The starting design was a nanobody of 120 residues, seated against a helical surface of a bacterial beta-lactamase and the tail that followed it.

Target sequence: MPLTEEDGYRLYNERKFKEAFDILFDKAAYENNAEAQYYIGKMYRDGDGVEQSEENAIKWWTKARRNGQRDAAFQMSELITSTKNMF

Starting nanobody: QVQLVESGGGLVQPGGSLRLSCAASGFTLDDKLMTWVRQAPGKGPEWIAVIIDDVPLSRTDSTKGRFTISRDNAKNTLYLQMTSLKPEDTALYYCAKVVVSGGYAYIEYRGPGTQVTVSS

The two are predicted to dock like this:
């Protein structure tokens, strides 16, 4: 049976992050799956199965939000408001 | 070539309103983190608000509720709607493109700014 996004979420919860990232990235990038895009954003924020990157987290959460995911805006807000300004 | 050009500044009486515009060229605003910053003489720069997509985030308490950041992606233009202006709002206002990395927000590009002077 083909791997599903639910397999990705299960692996994420089991902290098998590299396997979770591979499944969820496929769903996020090729299926434009909003919930998978949201998880990919969280994985970039935390460096879970991928090198940590705030820029990529914001990029994927922006896509998730545009695709109707309801939590991505809050996560972007939390990340951005926690930053310190560098002039 | 990336360019940000502000307009809409000027002299206004206390209690007045202004709308600042920031026209962007050489990149599209639509997925970029953008900000308005002000700098008064003898003071450090103050980030007013940041916007990502159509989500505004306030950065300073003194303008909260009076200043609204927005953008129009079709015109590739960022806005700052200012109301209930006070003399302490007198400053050079500029828009900027922001990058976030390592827990810090950096200004990647900024415009030359537009002067706002609030005086009776």
């Amino acid at each position: 049976m083909p791997l599903t996004e639910e397999d990705g979420y299960r692996l994420y919860n089991e902290r098998k992050f590299k396997e979770a990232f591979d499944i969820l990235f496929d769903k996020a990038a090729y299926e434009n799956n909003a919930e998978a895009q949201y998880y990919i954003g969280k994985m970039y924020r935390d460096g879970d199965g991928v090198e940590q990157s705030e820029e990529n987290a914001i990029k994927w959460w922006t896509k998730a939000r545009r695709n109707g995911q309801r939590d991505a805006a809050f996560q972007m807000s939390e990340l951005i408001t926690s930053t310190k300004n560098m002039f | 070539q990336v360019q940000l050009v502000e307009s809409g500044g000027g002299l206004v009486q206390p209690g007045g309103s202004l709308r600042l515009s920031c026209a962007a060229s050489g990149f599209t605003l639509d997925d970029k983190l953008m900000t308005w910053v002000r700098q008064a003489p003898g003071k450090g720069p103050e980030w007013i608000a940041v916007i990502i997509d159509d989500v505004p985030l306030s950065r300073t308490d003194s303008t909260k509720g009076r200043f609204t950041i927005s953008r129009d992606n079709a015109k590739n233009t960022l806005y700052l709607q200012m109301t209930s202006l006070k003399p302490e709002d007198t400053a050079l206002y500029y828009c900027a493109k922001v990058v976030v990395s390592g827990g810090y927000a950096y200004i990647e590009y900024r415009g030359p700014g537009t002067q706002v002077t609030v005086s009776s």

Residues are numbered sequentially along each chain, not by an antibody scheme. All structures and outcomes described here were predicted by computation, and none was checked by experiment.

In the nanobody's CDR2, Asp53 and Asp54 faced the basic patch formed by the target's Arg65 and Arg66. The binder's Leu33, Ile52 and Leu57 gathered around the target's Ile80. CDR3 used its backbone to hydrogen-bond with the target's Glu54, Glu55, Lys84 and Met86, while framework residues including Trp47 covered the target's terminal Phe87. Each new design was built on, and compared with, the best so far, called the incumbent.

## Design 1: R59L

R59L was predicted to leave the stability of the complex about the same. In CDR2, Arg59 had donated hydrogen bonds to the target backbone at Ile80 and Thr83. Leucine could not do so and found no lasting contact, which suggested that those bonds added little overall. The starting design remained the incumbent.

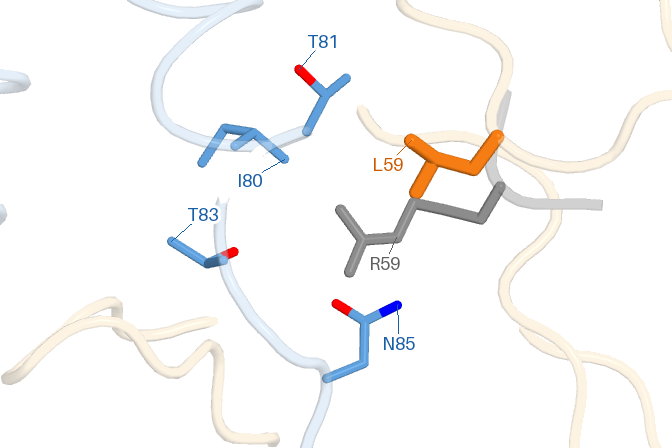
R59L near the target's Ile80, Thr81, Thr83 and Asn85, with the old side chain gray, the new one orange and target residues blue. Dashes in these pictures mark polar contacts in a single prediction; the text follows the consensus of the predictions, so the two can differ.

## Design 2: V99P+Y104V

V99P+Y104V was predicted to destabilize the complex severely. In CDR3, Val99 had rested on the target's Glu55, and Tyr104 on its Lys84 and Met86; afterwards the binder could not be placed reliably. Proline may have distorted the loop, or valine may have been too small to replace the ring. Both edits were dropped.

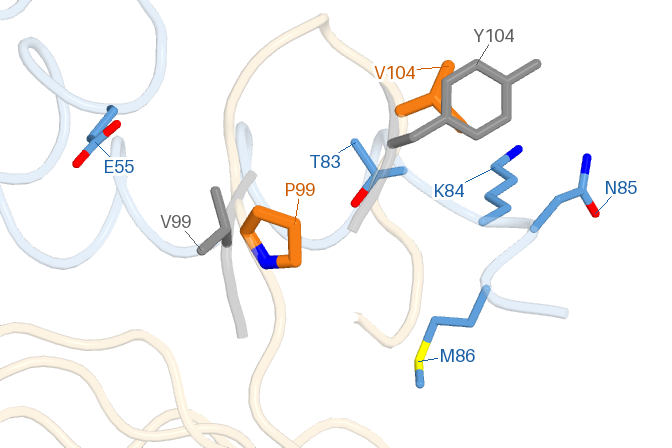
V99P+Y104V beside the target's Glu55, Lys84 and Met86.

## Design 3: Y104W

With Y104W, predicted stability hardly moved. Tryptophan preserved the packing against the target's Lys84 and Met86 and also reached Asn85. The tail apparently accepted a larger aromatic ring without rewarding it, and tyrosine stayed.

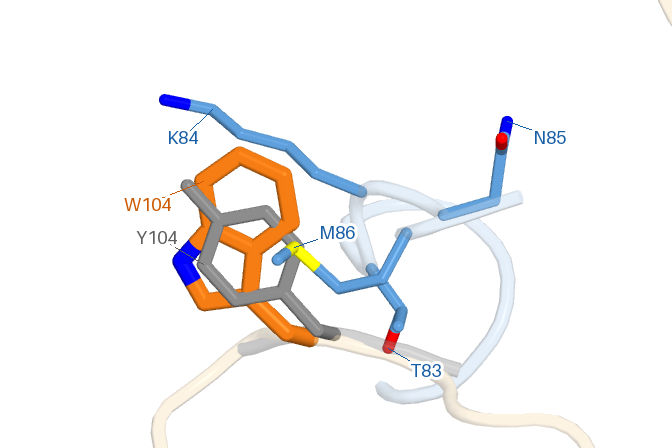
Y104W along the target's Thr83 to Met86.

## Design 4: G102S

G102S was neutral in the prediction and was not kept. This CDR3 position hydrogen-bonded to the target's Glu54 through its backbone, which serine could do just as glycine had.

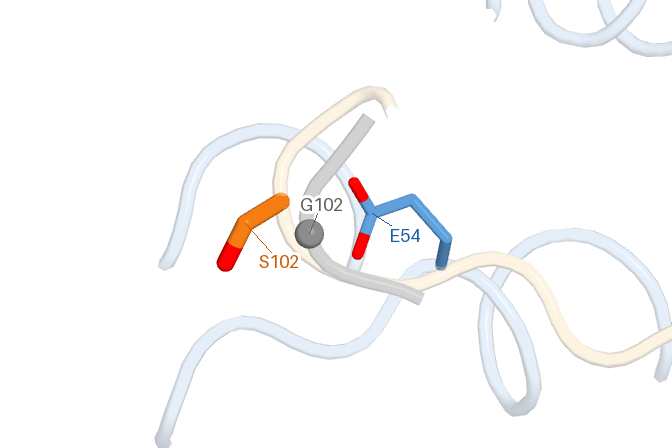
G102S next to the target's Glu54.

## Design 5: S101T

S101T was predicted neither to stabilize nor to destabilize the complex. Both side chains only grazed the target's Glu54 from CDR3, so the added methyl group seemingly had little to do. The incumbent stood.

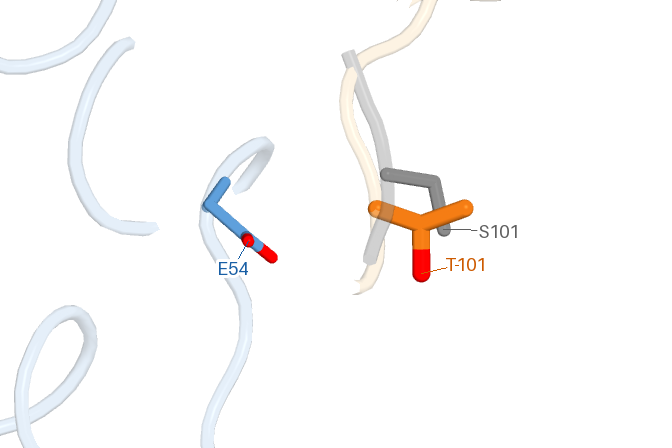
S101T with the target's Glu54.

## Design 6: D53S+A105N

D53S+A105N was predicted to destabilize the complex and was discarded. The binder's Asp53 had formed salt bridges with the target's Arg65 and Arg66, whereas serine scarcely reached Arg65. In CDR3, Asn105 retained alanine's backbone bonds and added hydrogen bonds to the target's Thr83 and Asn85. The lost charge pairing seemed the likelier cause, although this design could not separate the edits.

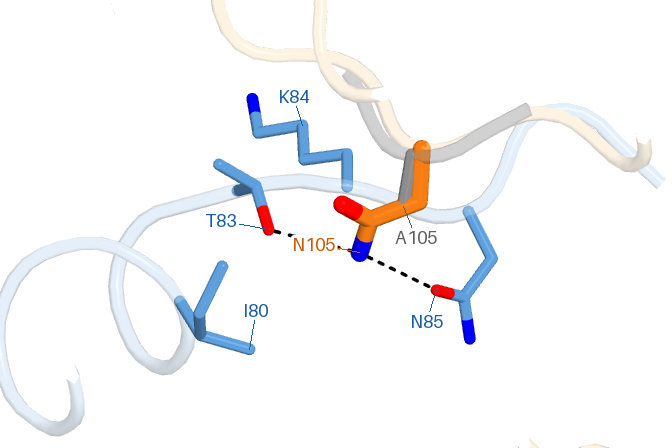
A105N among the target's Ile80, Thr83, Lys84 and Asn85.

## Design 7: R59L+Y106F

R59L+Y106F made no appreciable difference to predicted stability. Leu59 again gave up arginine's hydrogen bonds, and Phe106 in CDR3 lost tyrosine's contact with the target's Met86. The binder's Tyr104 and Ala105 also let go of Met86, hinting that this part of the interface could loosen at little cost. Neither edit was retained.

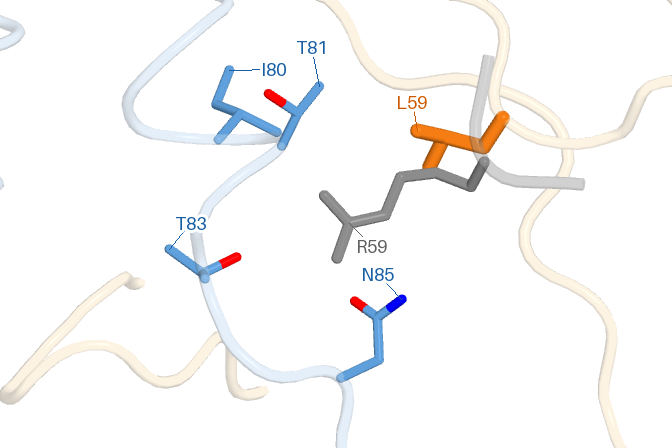
R59L facing the target's Ile80, Thr81, Thr83 and Asn85.

## Design 8: A105L

A105L was predicted to stabilize the complex, and this design became the incumbent. The binder's Ala105 had offered only backbone hydrogen bonds to the target's Lys84 and Met86. Leucine kept these and laid its side chain against the target's Ile80 and Thr83. The gain probably came from covering nonpolar surface that alanine was too short to reach.

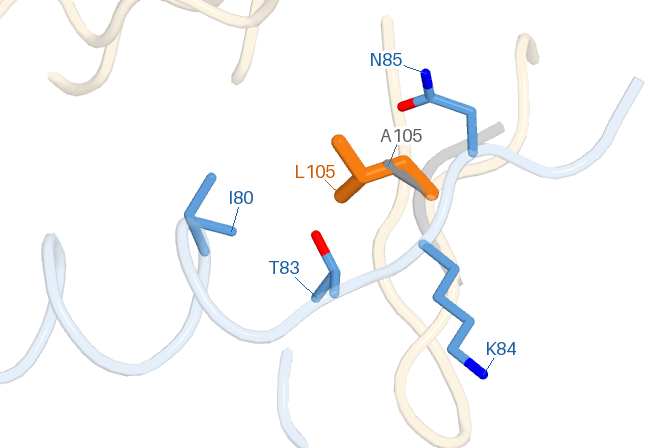
A105L with the target's Ile80, Thr83, Lys84 and Asn85.

## Design 9: R59Y+V99I

R59Y+V99I stabilized the modelled complex further, and both edits were carried forward. Arg59's hydrogen bonds and Val99's packing on the target's Glu55 disappeared, and neither new side chain held a persistent contact.

The interface shifted elsewhere. The binder's Val50, Val55 and Leu57 gained packing on the target's Ile80, Arg65 and Met76, respectively, while the binder's Asp30 left Arg66 and its Ile52 left Ile80. A better seating of CDR2 was one possible reason, but direct contacts did not explain the gain, and neither edit could be credited alone.

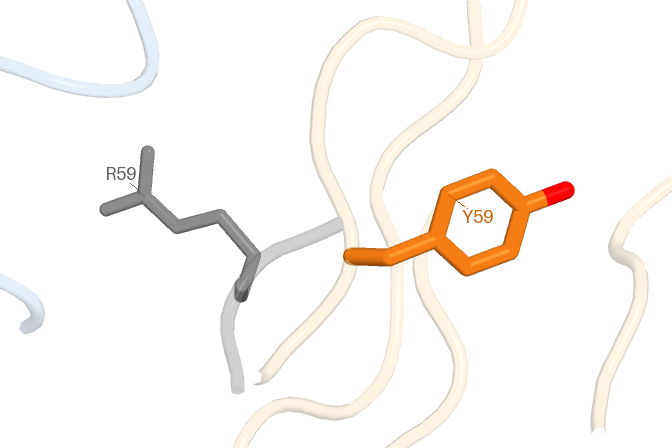
R59Y, with the old binder laid onto the new pose and no target residue near enough to draw.

## Design 10: S58Q+V100Y

For S58Q+V100Y, the prediction was a destabilized complex. In CDR2, where serine had hardly made contact, Gln58 hydrogen-bonded to the target's Thr81 and touched Phe87. In CDR3, Val100 had lain against the target's Glu54 and Glu55, while tyrosine spread from Glu54 across Ile58, Leu79, Ile80 and Thr83. However, the binder's Gly102 and Gly103 lost their backbone bonds to Glu54. The bulky ring may have displaced the loop, costing more than the new contacts returned. The pair was dropped.

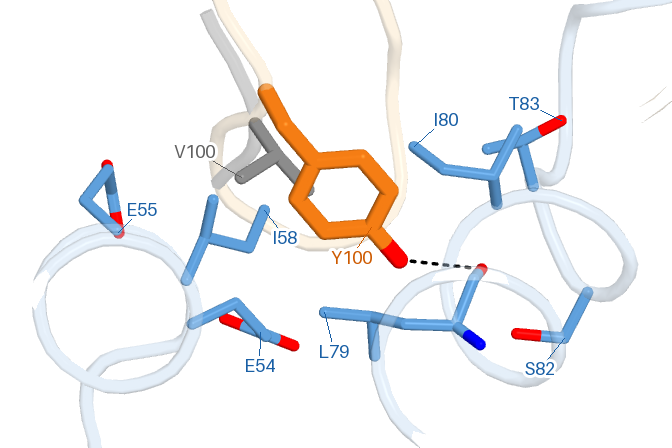
V100Y among the target's Glu54, Ile58, Leu79, Ile80 and Thr83.

## Design 11: D53A

D53A was predicted to destabilize the complex. The binder's Asp53 had paired with the target's Arg66, whereas alanine merely brushed Thr62. This single edit supported the inference from design 6 that the basic patch favored a negative charge here, and aspartate stayed.

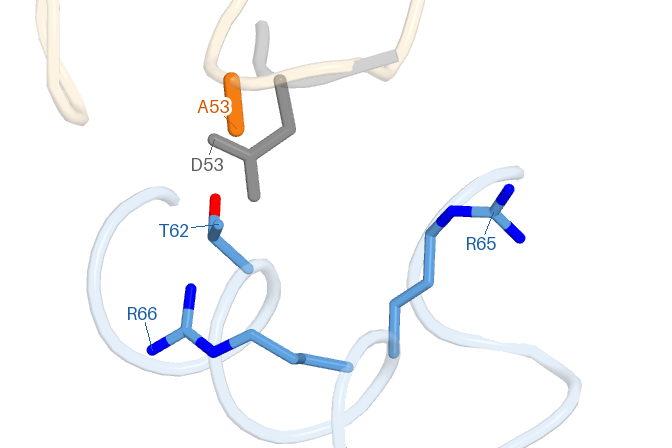
D53A opposite the target's Thr62, Arg65 and Arg66.

## Design 12: D54N

D54N left predicted stability essentially unchanged and was not adopted. A hydrogen bond replaced the salt bridge to the target's Arg65. Charge therefore seemed to matter less at binder position 54 than at its neighbor, 53.

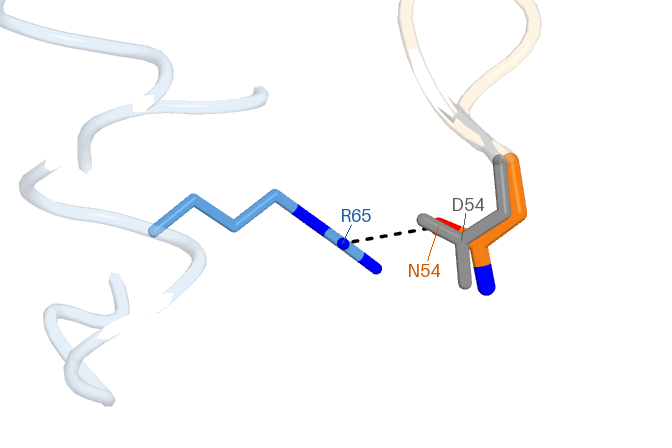
D54N beside the target's Arg65.

## Design 13: Y59R+I107F

Y59R+I107F destabilized the predicted complex, so the incumbent stood. The restored arginine hydrogen-bonded to the target's Ile80, Thr83 and Asn85, and Phe107 in CDR3 met the target's Phe87 as isoleucine had. Meanwhile, the binder's Val55 lost its packing on Arg65, and its Leu57 lost that on Met76. This largely reversed the shift in design 9, suggesting that arginine favored the earlier seating, although a cost from phenylalanine could not be excluded.

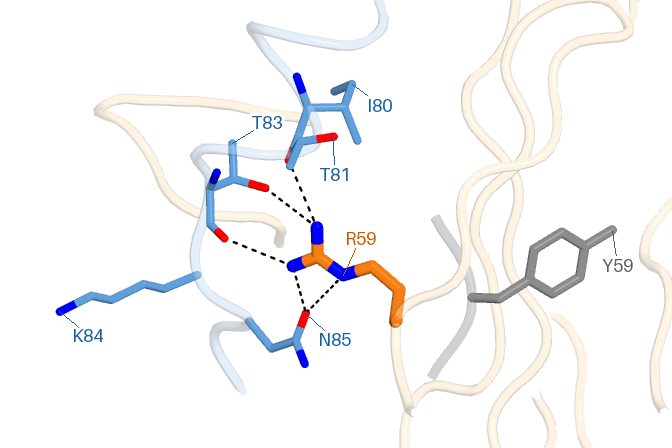
Y59R near the target's Ile80, Thr83 and Asn85, with the old binder laid onto the new pose.

## Design 14: I99G

I99G had little predicted effect on stability. Neither residue engaged the target steadily, so the side chain appeared dispensable, which pointed indirectly to R59Y as the useful edit in design 9. Ile99 remained in the incumbent.

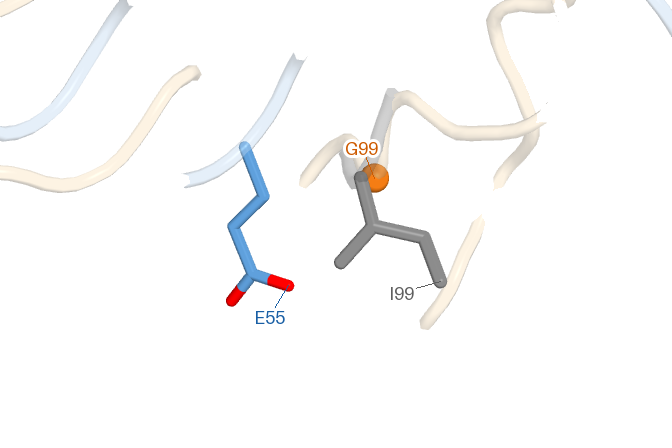
I99G with the target's Glu55.

## Design 15: D31Y+D54H

With D31Y+D54H, the complex was predicted to be about as stable as before. In CDR1, Tyr31 turned aspartate's glancing contact into packing on the target's Thr62, Lys63 and Arg66, plus a hydrogen bond to Arg66. The binder's His54 gave up the salt bridge to the target's Arg65. Gain and loss may have cancelled, or both may have been minor; neither edit was kept.

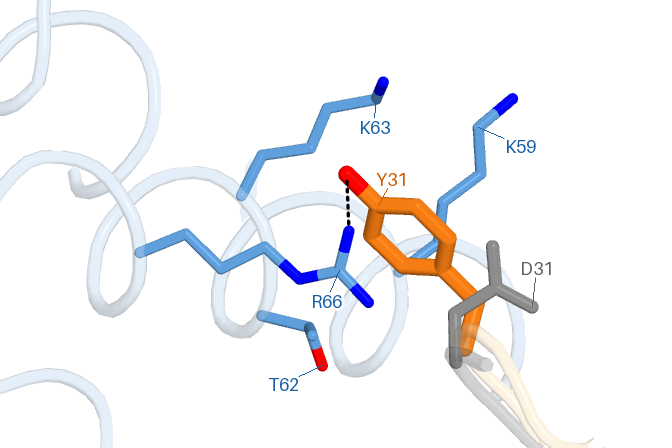
D31Y against the target's Lys59, Thr62, Lys63 and Arg66.

## Design 16: I52L+Y104Q

I52L+Y104Q brought a large predicted destabilization and was discarded. The binder's Leu52 kept isoleucine's contact with the target's Met76 and added Thr62, while Gln104 still touched the target's Met86 but lost Lys84. These modest changes did not readily explain so large an effect. As in design 2, removal of the aromatic ring at 104 was a suspect, but again it came with another edit.

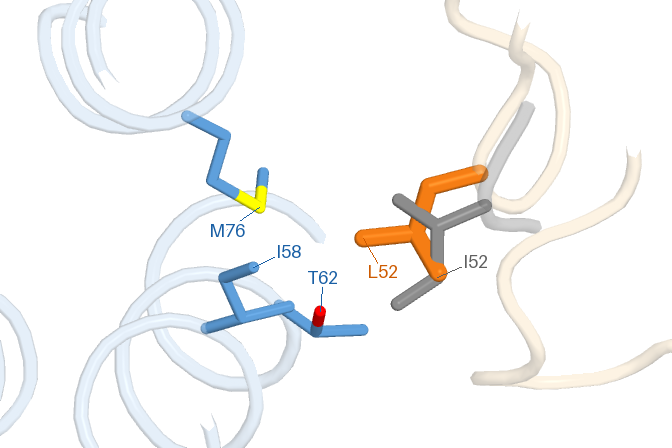
I52L among the target's Ile58, Thr62 and Met76.

## Design 17: V55W+S101K

V55W+S101K was computed to be roughly neutral. Tryptophan leaned on the target's Arg65 as valine had, and lysine only skimmed the target's Glu54, forming no salt bridge. Neither extra bulk nor a nearby opposite charge brought an evident benefit, and the incumbent was retained.

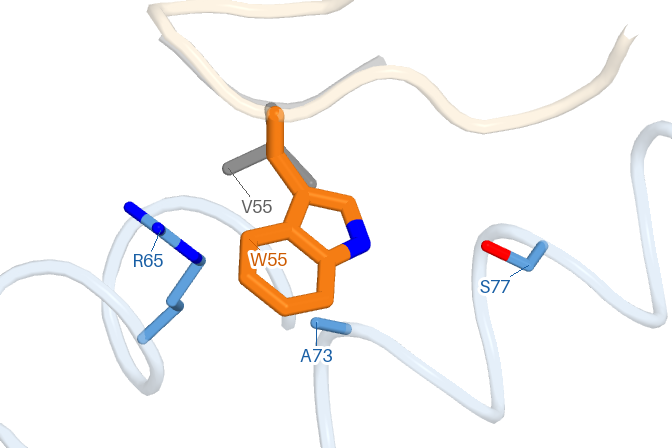
V55W near the target's Arg65, Ala73 and Ser77.

## Design 18: L57E

L57E was predicted to destabilize the complex. In CDR2, Leu57 had covered the target's Met76, Ser77 and Ile80 and made a backbone hydrogen bond to Ser77. Glutamate kept only the Ile80 contact and paired with the target's Arg65, which lost its bridge to the binder's Asp54. The edit seemed to sacrifice hydrophobic packing merely to exchange one salt bridge for another, and leucine stayed.

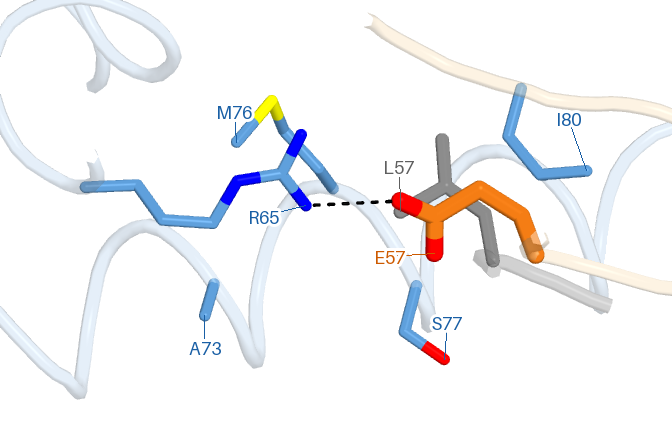
L57E with the target's Arg65, Met76, Ser77 and Ile80.

## Design 19: S58W

S58W was predicted to stabilize the complex and was adopted. The binder's Ser58 had scarcely reached the target's Ile80 and Thr81, whereas tryptophan settled against Thr81. The binder's Val100 gained packing on the target's Leu79, although Leu105 lost its backbone bond to the target's Lys84. The broad ring probably covered helix surface that serine had left exposed.

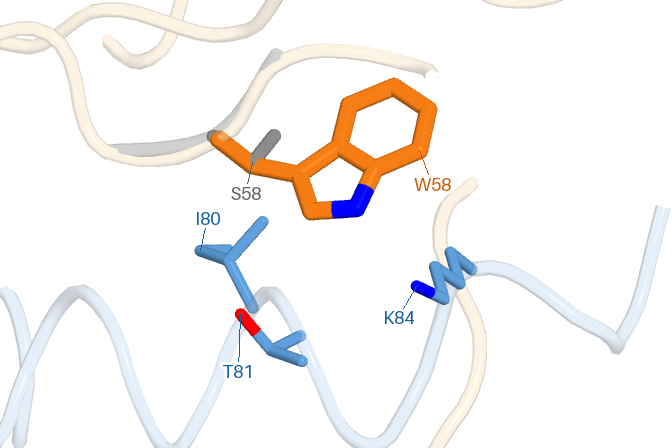
S58W beside the target's Ile80, Thr81 and Lys84.

## The final design and what the target favored

Design 19 was the best overall. It carried S58W+R59Y+V99I+A105L and was predicted to form a far more stable complex than the starting design, with a confidently modelled interface.

Final nanobody: QVQLVESGGGLVQPGGSLRLSCAASGFTLDDKLMTWVRQAPGKGPEWIAVIIDDVPLWYTDSTKGRFTISRDNAKNTLYLQMTSLKPEDTALYYCAKVIVSGGYLYIEYRGPGTQVTVSS

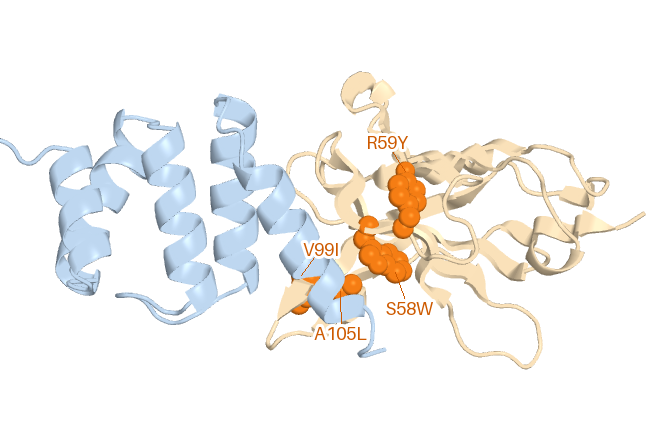
The whole final complex, with the target pale blue, the binder pale orange and side chains that differ from the start as orange spheres.

The predictions favored hydrophobic cover for the target helix from Met76 to Thr83. The binder's Leu33, Val50, Ile52, Leu57, Trp58 and Leu105 supplied it, and single edits supported leucine at 57 and 105 and tryptophan at 58. Beside this patch, the target's Arg66 favored an acidic residue at binder position 53, whereas position 54 tolerated a neutral one. Tyrosine appeared preferable to arginine at 59, on evidence from paired edits.

In CDR3, the predictions were consistent with an aromatic residue at 104 against the target's tail, and a compact one at 100 that let the loop backbone reach the target's Glu54, though neither preference was isolated. They argued against removing the charge at 53 or placing an acid at 57 and, less certainly, against proline at 99, a bulky ring at 100 or a nonaromatic residue at 104. Added contacts alone were not enough: the predictions favored nonpolar packing on the helix that left the Asp53 salt bridge and the CDR3 bonds to Glu54 intact.